# Editing a minibinder against CRISPR-associated endoribonuclease Cas2

The target, Cas2 from Myxococcota: MRRHYLVTYDISNDLRLRRVHAIVRDFGQAVQYSVFLARLNEAQRAELRRQLSQVIHHEEDQVLLFDLGLVHGVHEIELPRHEAIGRAIDSDTRRVVVI

The starting binder: DEEFEAVRRIFKFLAENSDNEEALIIGAIFAIVALQKKYQKDIRRVRRELREARESGASEEEIERIREELRRIRRQAYREMAMVIKIYRAVANQ

Modelled complex:
């Protein structure tokens, strides 16, 4: 069963920011540069968390996954087209957090 | 809180006046993006201070002070985002 996750991130270093963006882009659809909507089962969520944990700075970066509930039916949500607007973002000691 | 009561009213309106969950999810997205933008200026300022402190060779104590300020701002933003999501889930699970 897949669930909707809203993924936000605040990354303090330009290289790490590009790596995080590249990872999240493979799991979901950009709303803006640092905000993605993903439809993940538990294995995919665990893999996303694993990959992000390997690249973020655990004292200076923050990644949040907000659980929005089960995916119903087979149709996909049509998001407005946006260019992702990302900026280098300084440290946060928080780790990847699932809400 | 008055701002979160407004959020609750908006989500209830979307849930009651939409035939699909997409409207409610889009509402949550806009609320989170708005919160991100609300704190963007302060986060950018503190992030710039941290970068400049490192480039100038500031002491670890000064760097940690700036990190603490960044954590404080991010923590407040996170609390507001978490509350929005809690309201979203309460409405969505009706």

All structures and binding effects described here come from a computer model, and none is measured.

## Round 1: glutamate in place of Phe30

What happens with glutamate in place of Phe30, a residue in the binder's second helix that has no steady contact with the target?

Predicted affinity increases, and the edit enters the template. Glu30 only grazes the target's Pro80 and His82, but the binder's Glu21 and Glu22 gain hydrogen bonds to the target backbone at His72 and Glu78. A polar side chain may suit this edge better than an idle aromatic ring.

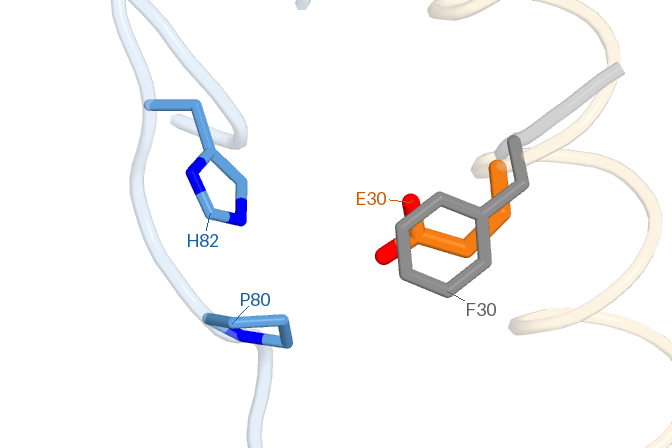
Glutamate in place of Phe30 near Pro80 and His82, with the old side chain gray, the new one orange and the target's residues blue. Throughout, dashed lines are the polar contacts of just the one model drawn; some don't hold up in repeat predictions, and the text doesn't count them.

## Round 2: isoleucine in place of Arg74

The binder's Arg74, in the third helix, forms a salt bridge with the target's Asp10, hydrogen-bonds to the backbone of Asp10 and Glu60, and rests against Asp61 and Gln62. How does isoleucine fare there?

Predicted affinity is lower, so the template stands. Ile74 lies against the target's Ala88 and Ile89 instead, which apparently does not repay the lost polar bonds.

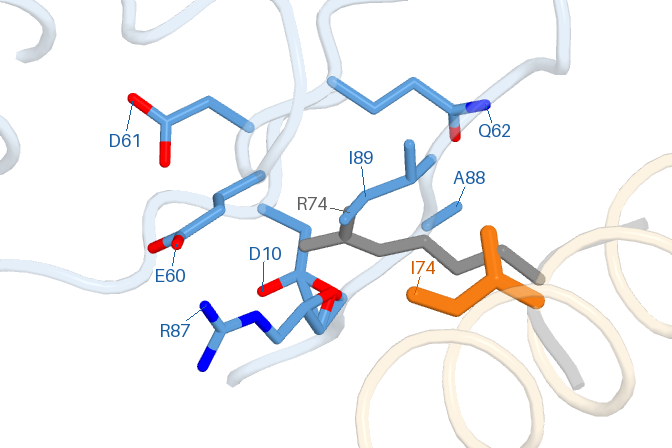
Isoleucine in place of Arg74, with the target's Asp10, Glu60, Gln62, Ala88 and Ile89.

## Round 3: lysine in place of Glu22, arginine of Ile32, lysine of Arg71, phenylalanine of Arg89

What do these edits do together? In the template, Glu22 contacts the target's Ile77 and Glu78, Ile32 covers Leu6, Arg71 pairs with Glu59, and Arg89 bonds to the backbone of Asp67 and Ile99.

The modelled interface deteriorates sharply, and the set is dropped. The binder has no reliable placement. Putting a charge against the target's hydrophobic Leu6 is a plausible cause, though no edit is isolated.

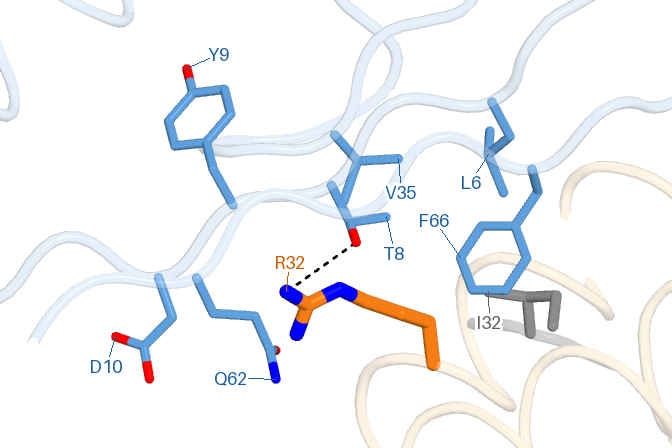
Arginine in place of Ile32, with the target's Leu6, Thr8, Val35 and Phe66.

## Round 4: arginine in place of Ile26, glutamine of Arg47, lysine of Arg67, leucine of Arg74

The binder's Ile26 touches the target's Ile77, Arg47 and Arg74 both pair with Asp10, and Arg67 pairs with Glu60. What comes of replacing them all?

The combination is predicted to be neutral and is not kept. Arg26 only skims the target, while Gln47 bonds to its Ser12, Lys67 pairs with Glu59 and Leu74 meets Gln62. Gains and losses may cancel, but salt bridges to Asp10 appear not to be indispensable.

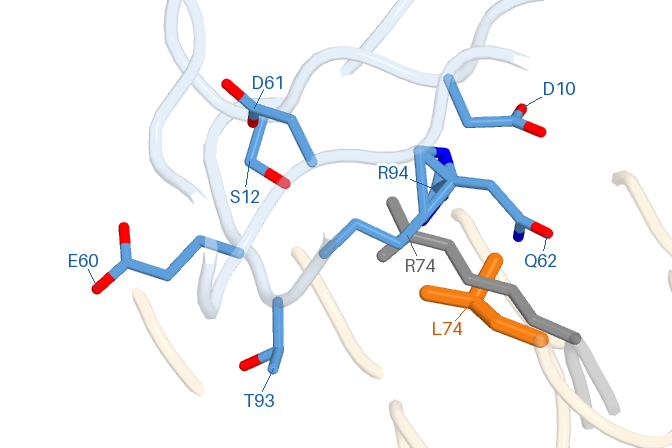
Leucine in place of Arg74, with the target's Asp10, Ser12, Glu60 and Gln62.

## Round 5: glutamine in place of Arg47

What does glutamine in place of Arg47 do alone? This second-helix arginine pairs with the target's Asp10 and bonds to the backbone of Ile11, and it lies close to the target's Arg87.

The modelled interface improves, and Gln47 joins the template. It reaches Asp10 through a hydrogen bond, and the binder's Val33 gains contact with the target's Val35. The neutral amide probably keeps a polar link while relieving repulsion from Arg87.

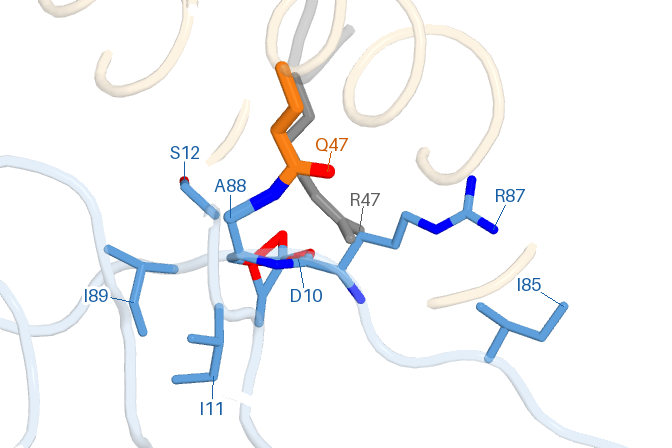
Glutamine in place of Arg47, with the target's Asp10, Ile11, Ser12 and Arg87.

## Round 6: isoleucine in place of Met81

The binder's Met81 extends from the third helix onto the target's Phe66. What is the effect of isoleucine here?

Predicted affinity decreases greatly, and methionine stays. Ile81 still touches Phe66, but the binder's Gln36 loses its hydrogen bonds to the target's Gln32 and Ser34. Branching near the backbone may fit less well than a long, flexible chain, though the contacts hardly explain so large a drop.

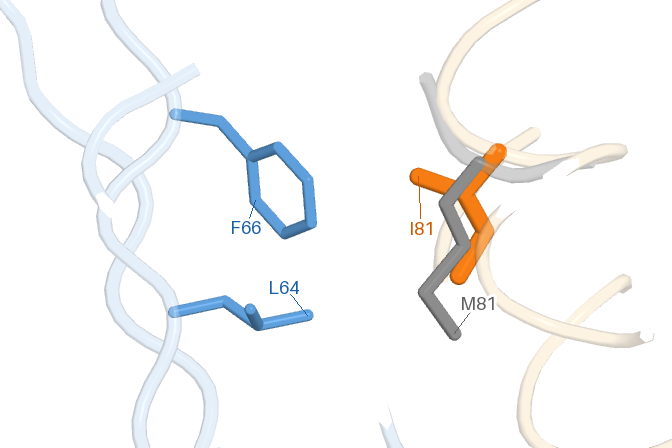
Isoleucine in place of Met81, with the target's Leu64 and Phe66.

## Round 7: glutamate in place of Gln47, tyrosine of Arg71, phenylalanine of Arg74, leucine of Met81

How does the binder respond to this set? Its Gln47 bonds to the target's Asp10, Arg71 pairs with Glu59, Arg74 bonds around Asp10 and Glu60, and Met81 leans on Phe66.

The variant is far inferior by the score and is discarded. The model cannot settle on a bound arrangement. Removing positive charges and adding a negative one beside an acidic patch is a likely contributor.

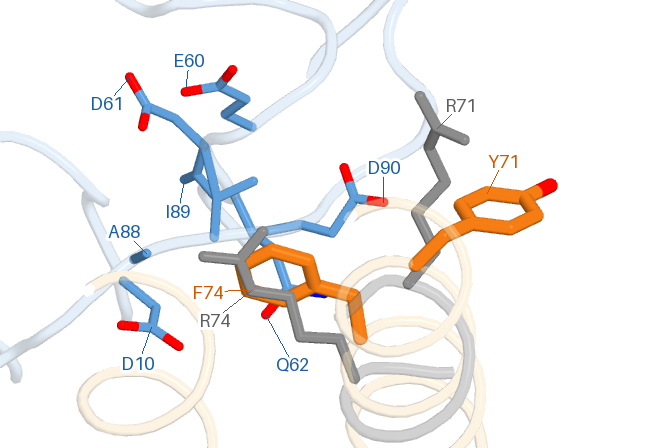
Phenylalanine in place of Arg74 and tyrosine in place of Arg71, laid onto the earlier design's pose near the target's Asp10, Glu60 and Asp61.

## Round 8: lysine in place of Tyr78

The binder's Tyr78, in the third helix, lies on the target's Leu64 and Ile99. What changes with lysine?

Predicted affinity is about the same, and the template keeps tyrosine. The binder shifts, with Lys78 against the target's Leu64, Val96 and Val98. Lysine's hydrocarbon stem can presumably stand in for the ring.

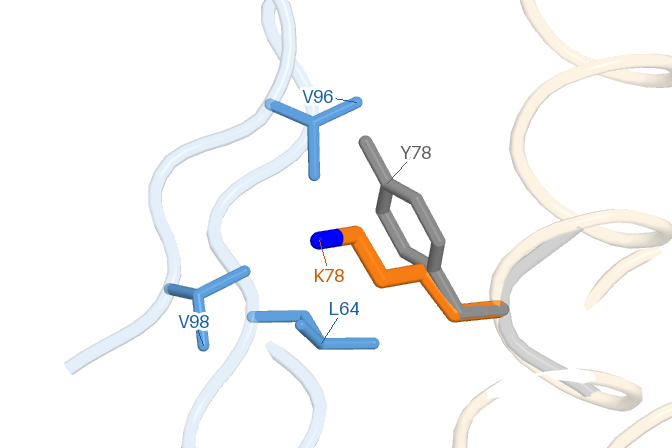
Lysine in place of Tyr78 near the target's Leu64, Val96 and Val98, with the old binder laid onto the new pose.

## Round 9: tyrosine in place of Gln36

What about tyrosine in place of Gln36, which hydrogen-bonds from the second helix to the target's Gln32 and Ser34?

The edit is predicted to be neutral and is left out. Tyr36 contacts the target's Thr8 and Val35 and bonds to the backbone of Tyr9, while the binder's Lys37 takes up Gln32. The new interactions seem roughly to match the old.

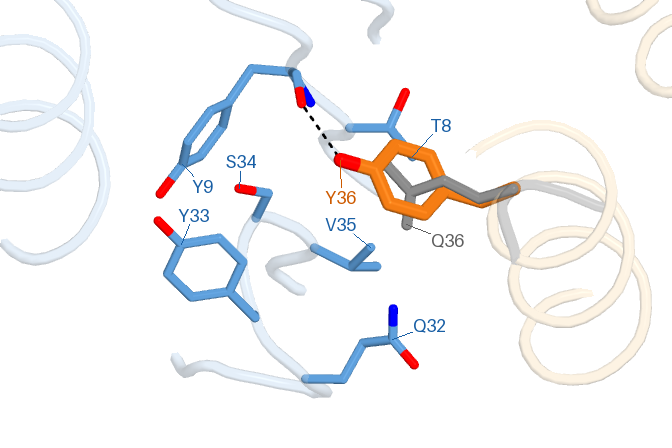
Tyrosine in place of Gln36 near the target's Thr8, Tyr9, Gln32, Ser34 and Val35, with the old binder laid onto the new pose.

## Round 10: phenylalanine in place of Leu70

The binder's Leu70, in the third helix, just brushes the target's Ser12 and Glu60. How does a larger phenylalanine perform?

Predicted affinity is lower, and Leu70 remains. The ring presses against Glu60, the binder shifts, and its Arg74 loses the salt bridge to the target's Asp10. The added bulk seems to push neighbouring contacts out of position.

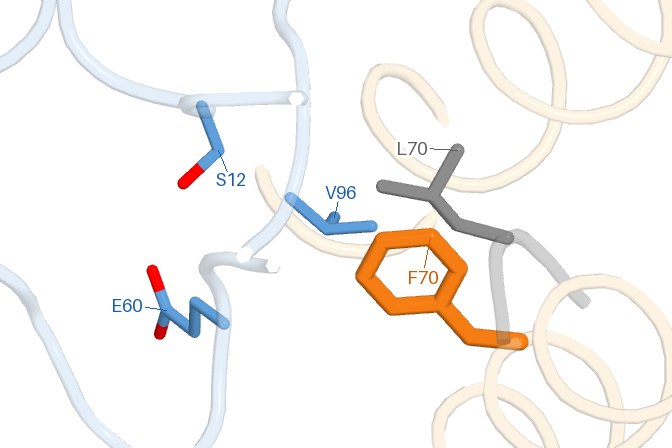
Phenylalanine in place of Leu70, with the target's Ser12, Glu60 and Val96.

## Round 11: lysine in place of Arg74

In the current template, Arg74 pairs with the target's Asp10 and hydrogen-bonds to Ser12 and the backbone of Asp10, Glu60 and Ile89. What follows from lysine, which has the same charge?

The edit is predicted to be strongly deleterious and is rejected. Lys74 makes only glancing contact with the target's Asp10, Glu60 and Gln62. Charge alone seems insufficient, since lysine reproduces neither arginine's spread of hydrogen bonds nor its close packing.

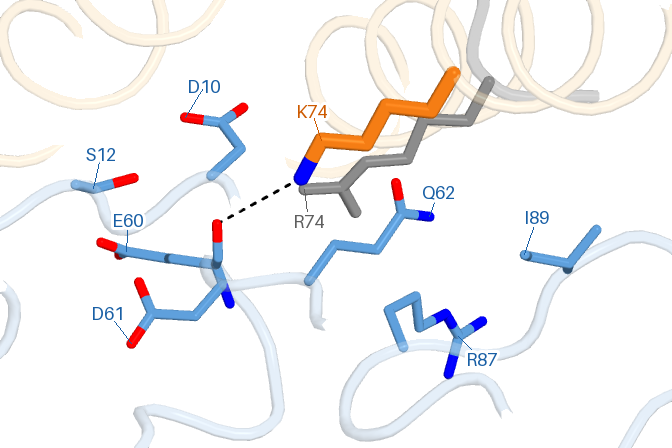
Lysine in place of Arg74, with the target's Asp10, Ser12, Glu60, Gln62 and Ile89.

## Round 12: proline in place of Glu30, lysine of Ile43, serine of Arg54, serine of Arg67

The binder's Glu30 lightly touches the target's Pro80 and His82, Ile43 skims Asp10 and Arg87, and Arg54 and Arg67 both pair with Glu60. Where do these edits lead?

Predicted affinity falls steeply, leaving the template as it is. No dependable complex emerges. Proline may disrupt the second helix and serines cannot form the salt bridges, but these effects cannot be separated.

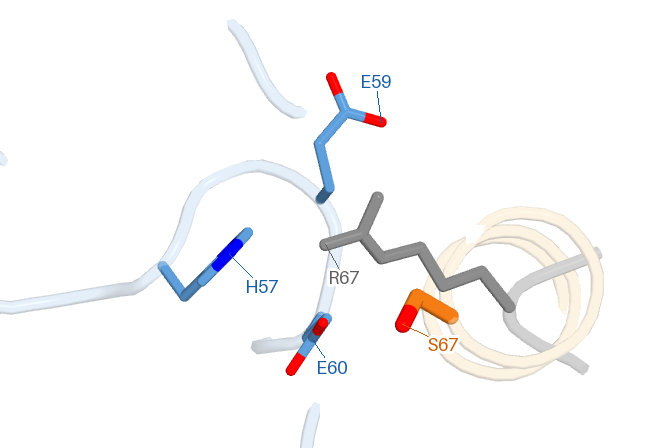
Serine in place of Arg67, laid onto the earlier design's pose near the target's His57, Glu59 and Glu60.

## Round 13: isoleucine in place of Glu30, phenylalanine of Val33, serine of Gln47, lysine of Leu70

What is the result of this group? The binder's Val33 rests on the target's Gln32 and Val35, Gln47 bonds to Asp10, and Glu30 and Leu70 make only faint contacts.

The modelled interface deteriorates markedly, and nothing is carried forward. Phe33 keeps only the target's Gln32, Ile30 and Ser47 have no steady partner, and Lys70 stays marginal. The binder moves and its Arg67 loses the target's Glu60. Crowding by Phe33 is one possible cause.

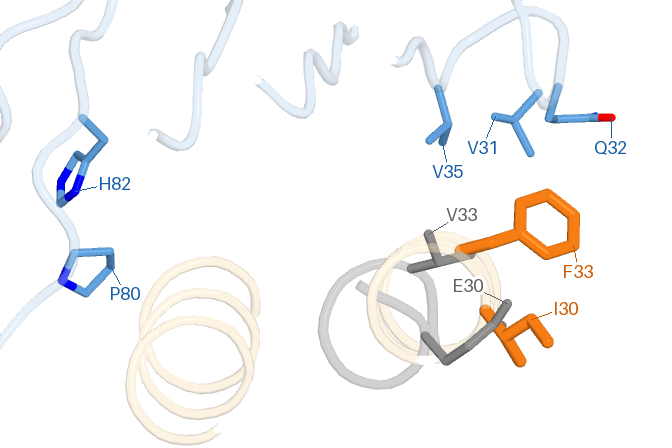
Phenylalanine in place of Val33 and isoleucine in place of Glu30, with the target's Gln32, Val35, Pro80 and His82.

## Round 14: phenylalanine in place of Arg89

Late in the third helix, the binder's Arg89 hydrogen-bonds to the target backbone at Asp67 and Ile99. How does phenylalanine alone compare?

It is inferior by the score, so arginine is retained. Phe89 lies along the target's Asp67, Leu68 and Gly69 but cannot donate those hydrogen bonds. Exposed backbone here probably favors a polar partner.

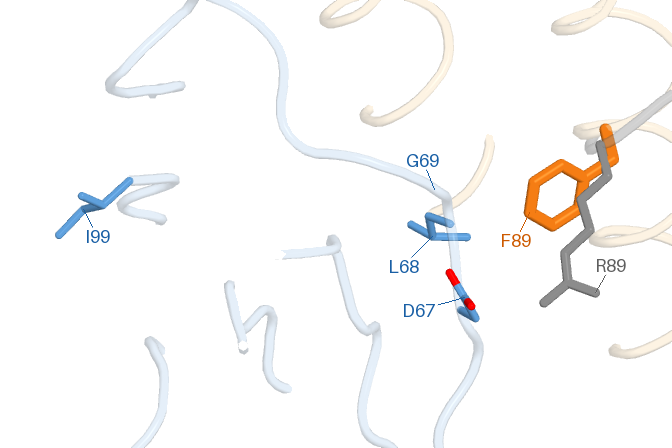
Phenylalanine in place of Arg89, with the target's Asp67, Leu68, Gly69 and Ile99.

## Round 15: asparagine in place of Glu22, valine of Ile43, leucine of Arg44, aspartate of Tyr88

The binder's Glu22 contacts the target's Ile77 and Glu78, and Tyr88 covers Leu68 and bonds to its backbone. Ile43 makes light contact and Arg44 nothing steady. What happens when all are edited?

Predicted affinity is much lower, and the edits are set aside. The binder shifts, Val43 only grazes the target's Asp10, and Asn22, Leu44 and Asp88 have no lasting contacts. The loss of the Glu22 and Tyr88 interactions is the likeliest explanation.

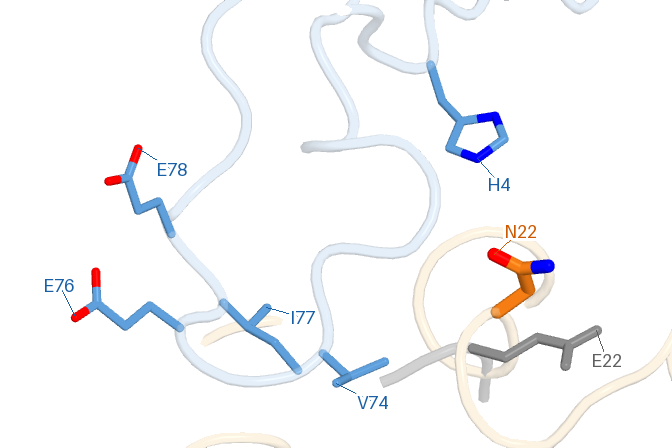
Asparagine in place of Glu22, with the target's His4, Ile77 and Glu78.

## Round 16: isoleucine in place of Val33, lysine of Arg44, arginine of Leu50, lysine of Arg74

How do these edits play out? The binder's Val33 meets the target's Gln32 and Val35, Arg44 has no steady partner, Leu50 leans on Glu60, and Arg74 bonds around Asp10.

The set is predicted to be highly deleterious and is dropped. Ile33 touches the target's Gln32 and His82, Lys44 stays free, Arg50 scarcely reaches Glu60, and Lys74 keeps only a bond to Glu60's backbone. Given round 11, Lys74 could account for much of the loss.

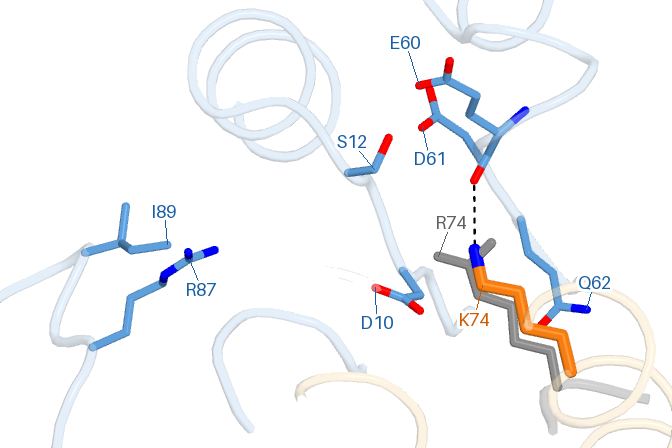
Lysine in place of Arg74, with the target's Asp10, Ser12, Glu60 and Gln62.

## Round 17: alanine in place of Val33, leucine of Arg74, serine of Ala77, lysine of Met81

The binder's Val33 sits on the target's Gln32 and Val35, Arg74 bonds around Asp10, Ala77 has no steady contact, and Met81 lies on Phe66. What does this combination bring?

Predicted affinity is higher, and the whole set enters the template. The binder shifts, and Ala33 bonds through its backbone to the target's Gln32. Leu74 rests on Asp10 and Gln62, Lys81 bonds to Thr8 while keeping Phe66, and Ser77 stays free.

The binder's Gln36 trades the target's Gln32 for Tyr9 and Asp10, while Gln47 lets go of Asp10. Smaller side chains at 33 and 74 may allow this new seating, but no single edit can be credited.

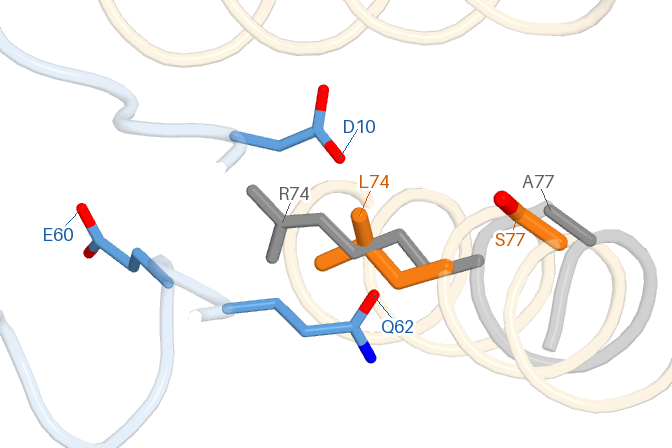
Leucine in place of Arg74 and serine in place of Ala77 near the target's Asp10, Glu60 and Gln62, with the old binder laid onto the new pose.

## Round 18: valine in place of Leu74

The binder's Leu74 now touches the target's Asp10 and Gln62. What does valine do there?

Predicted affinity decreases, and leucine stays. Val74 reaches only Gln62, and the binder's Arg67 no longer nestles against the target's Glu60. Valine is probably too short and, like isoleucine in round 2, branches close to the backbone.

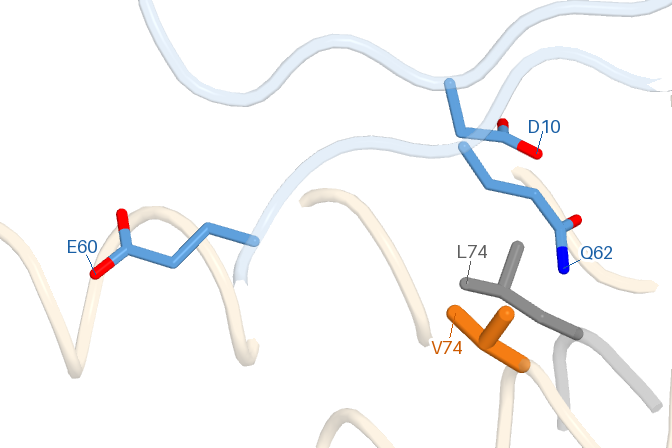
Valine in place of Leu74, with the target's Asp10, Glu60 and Gln62.

## Round 19: tyrosine in place of Lys38

What is the effect of tyrosine in place of Lys38, a second-helix residue with no steady target contact?

The modelled interface is essentially unchanged, and the edit is not adopted. Tyr38 finds no lasting partner either, which probably explains the result.

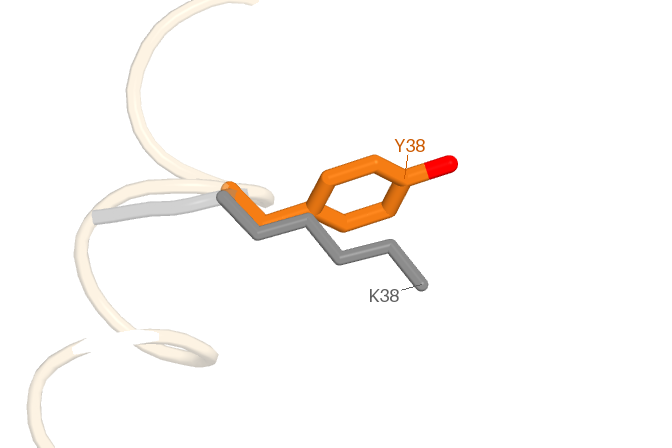
Tyrosine in place of Lys38, with no target residue close enough to be drawn.

## The resulting design

The best design is the template from round 17, carrying Glu30, Ala33, Gln47, Leu74, Ser77 and Lys81. Its predicted affinity is far higher than that of the starting binder, and its interface is modelled with confidence.

Its sequence: DEEFEAVRRIFKFLAENSDNEEALIIGAIEAIAALQKKYQKDIRRVQRELREARESGASEEEIERIREELRRILRQSYREKAMVIKIYRAVANQ

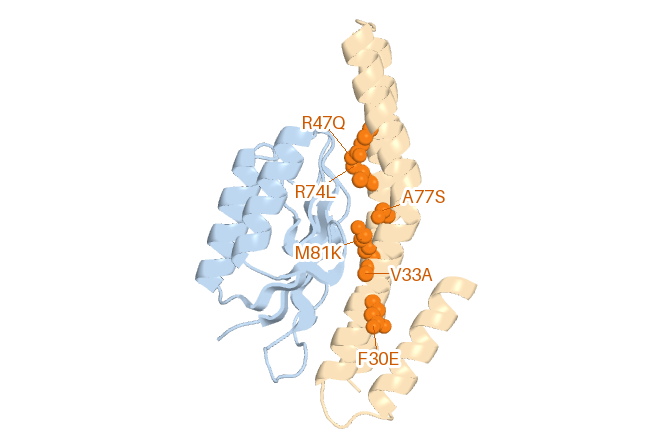
The final complex, with the target pale blue, the binder pale orange and the side chains that differ from the start shown as orange spheres.

## What does this target want from a binder?

The predictions favor hydrophobic cover for the target's strands. The binder's Ile29, Ile32 and Ile85 supply it over Leu6, Val31, Leu37 and Phe66, and position 78 covers Leu64 with either tyrosine or lysine. Position 81 does best with a long, unbranched chain against the target's Phe66. The binder's Tyr88 and Arg89 provide hydrogen bonds to the target backbone at Leu68 and Asp67.

On the acidic loop, the favored design pairs its Arg54, Arg67 and Arg71 with the target's Glu59 and Glu60. Around the target's Asp10 and Ser12, neutral hydrogen bonding serves well, from the binder's Gln36 and Gln47. Position 74 accepts arginine or, alongside other edits, leucine. Alanine at 33 belongs to the best combination, and glutamate is preferred to phenylalanine at 30.

The predictions disfavor lysine, isoleucine or valine at binder position 74, isoleucine at 81, and phenylalanine at 70 or 89. Less certainly, because the evidence comes from combined edits, they argue against a charge at 32, proline within the second helix, and stripping away the arginines that face the acidic loop.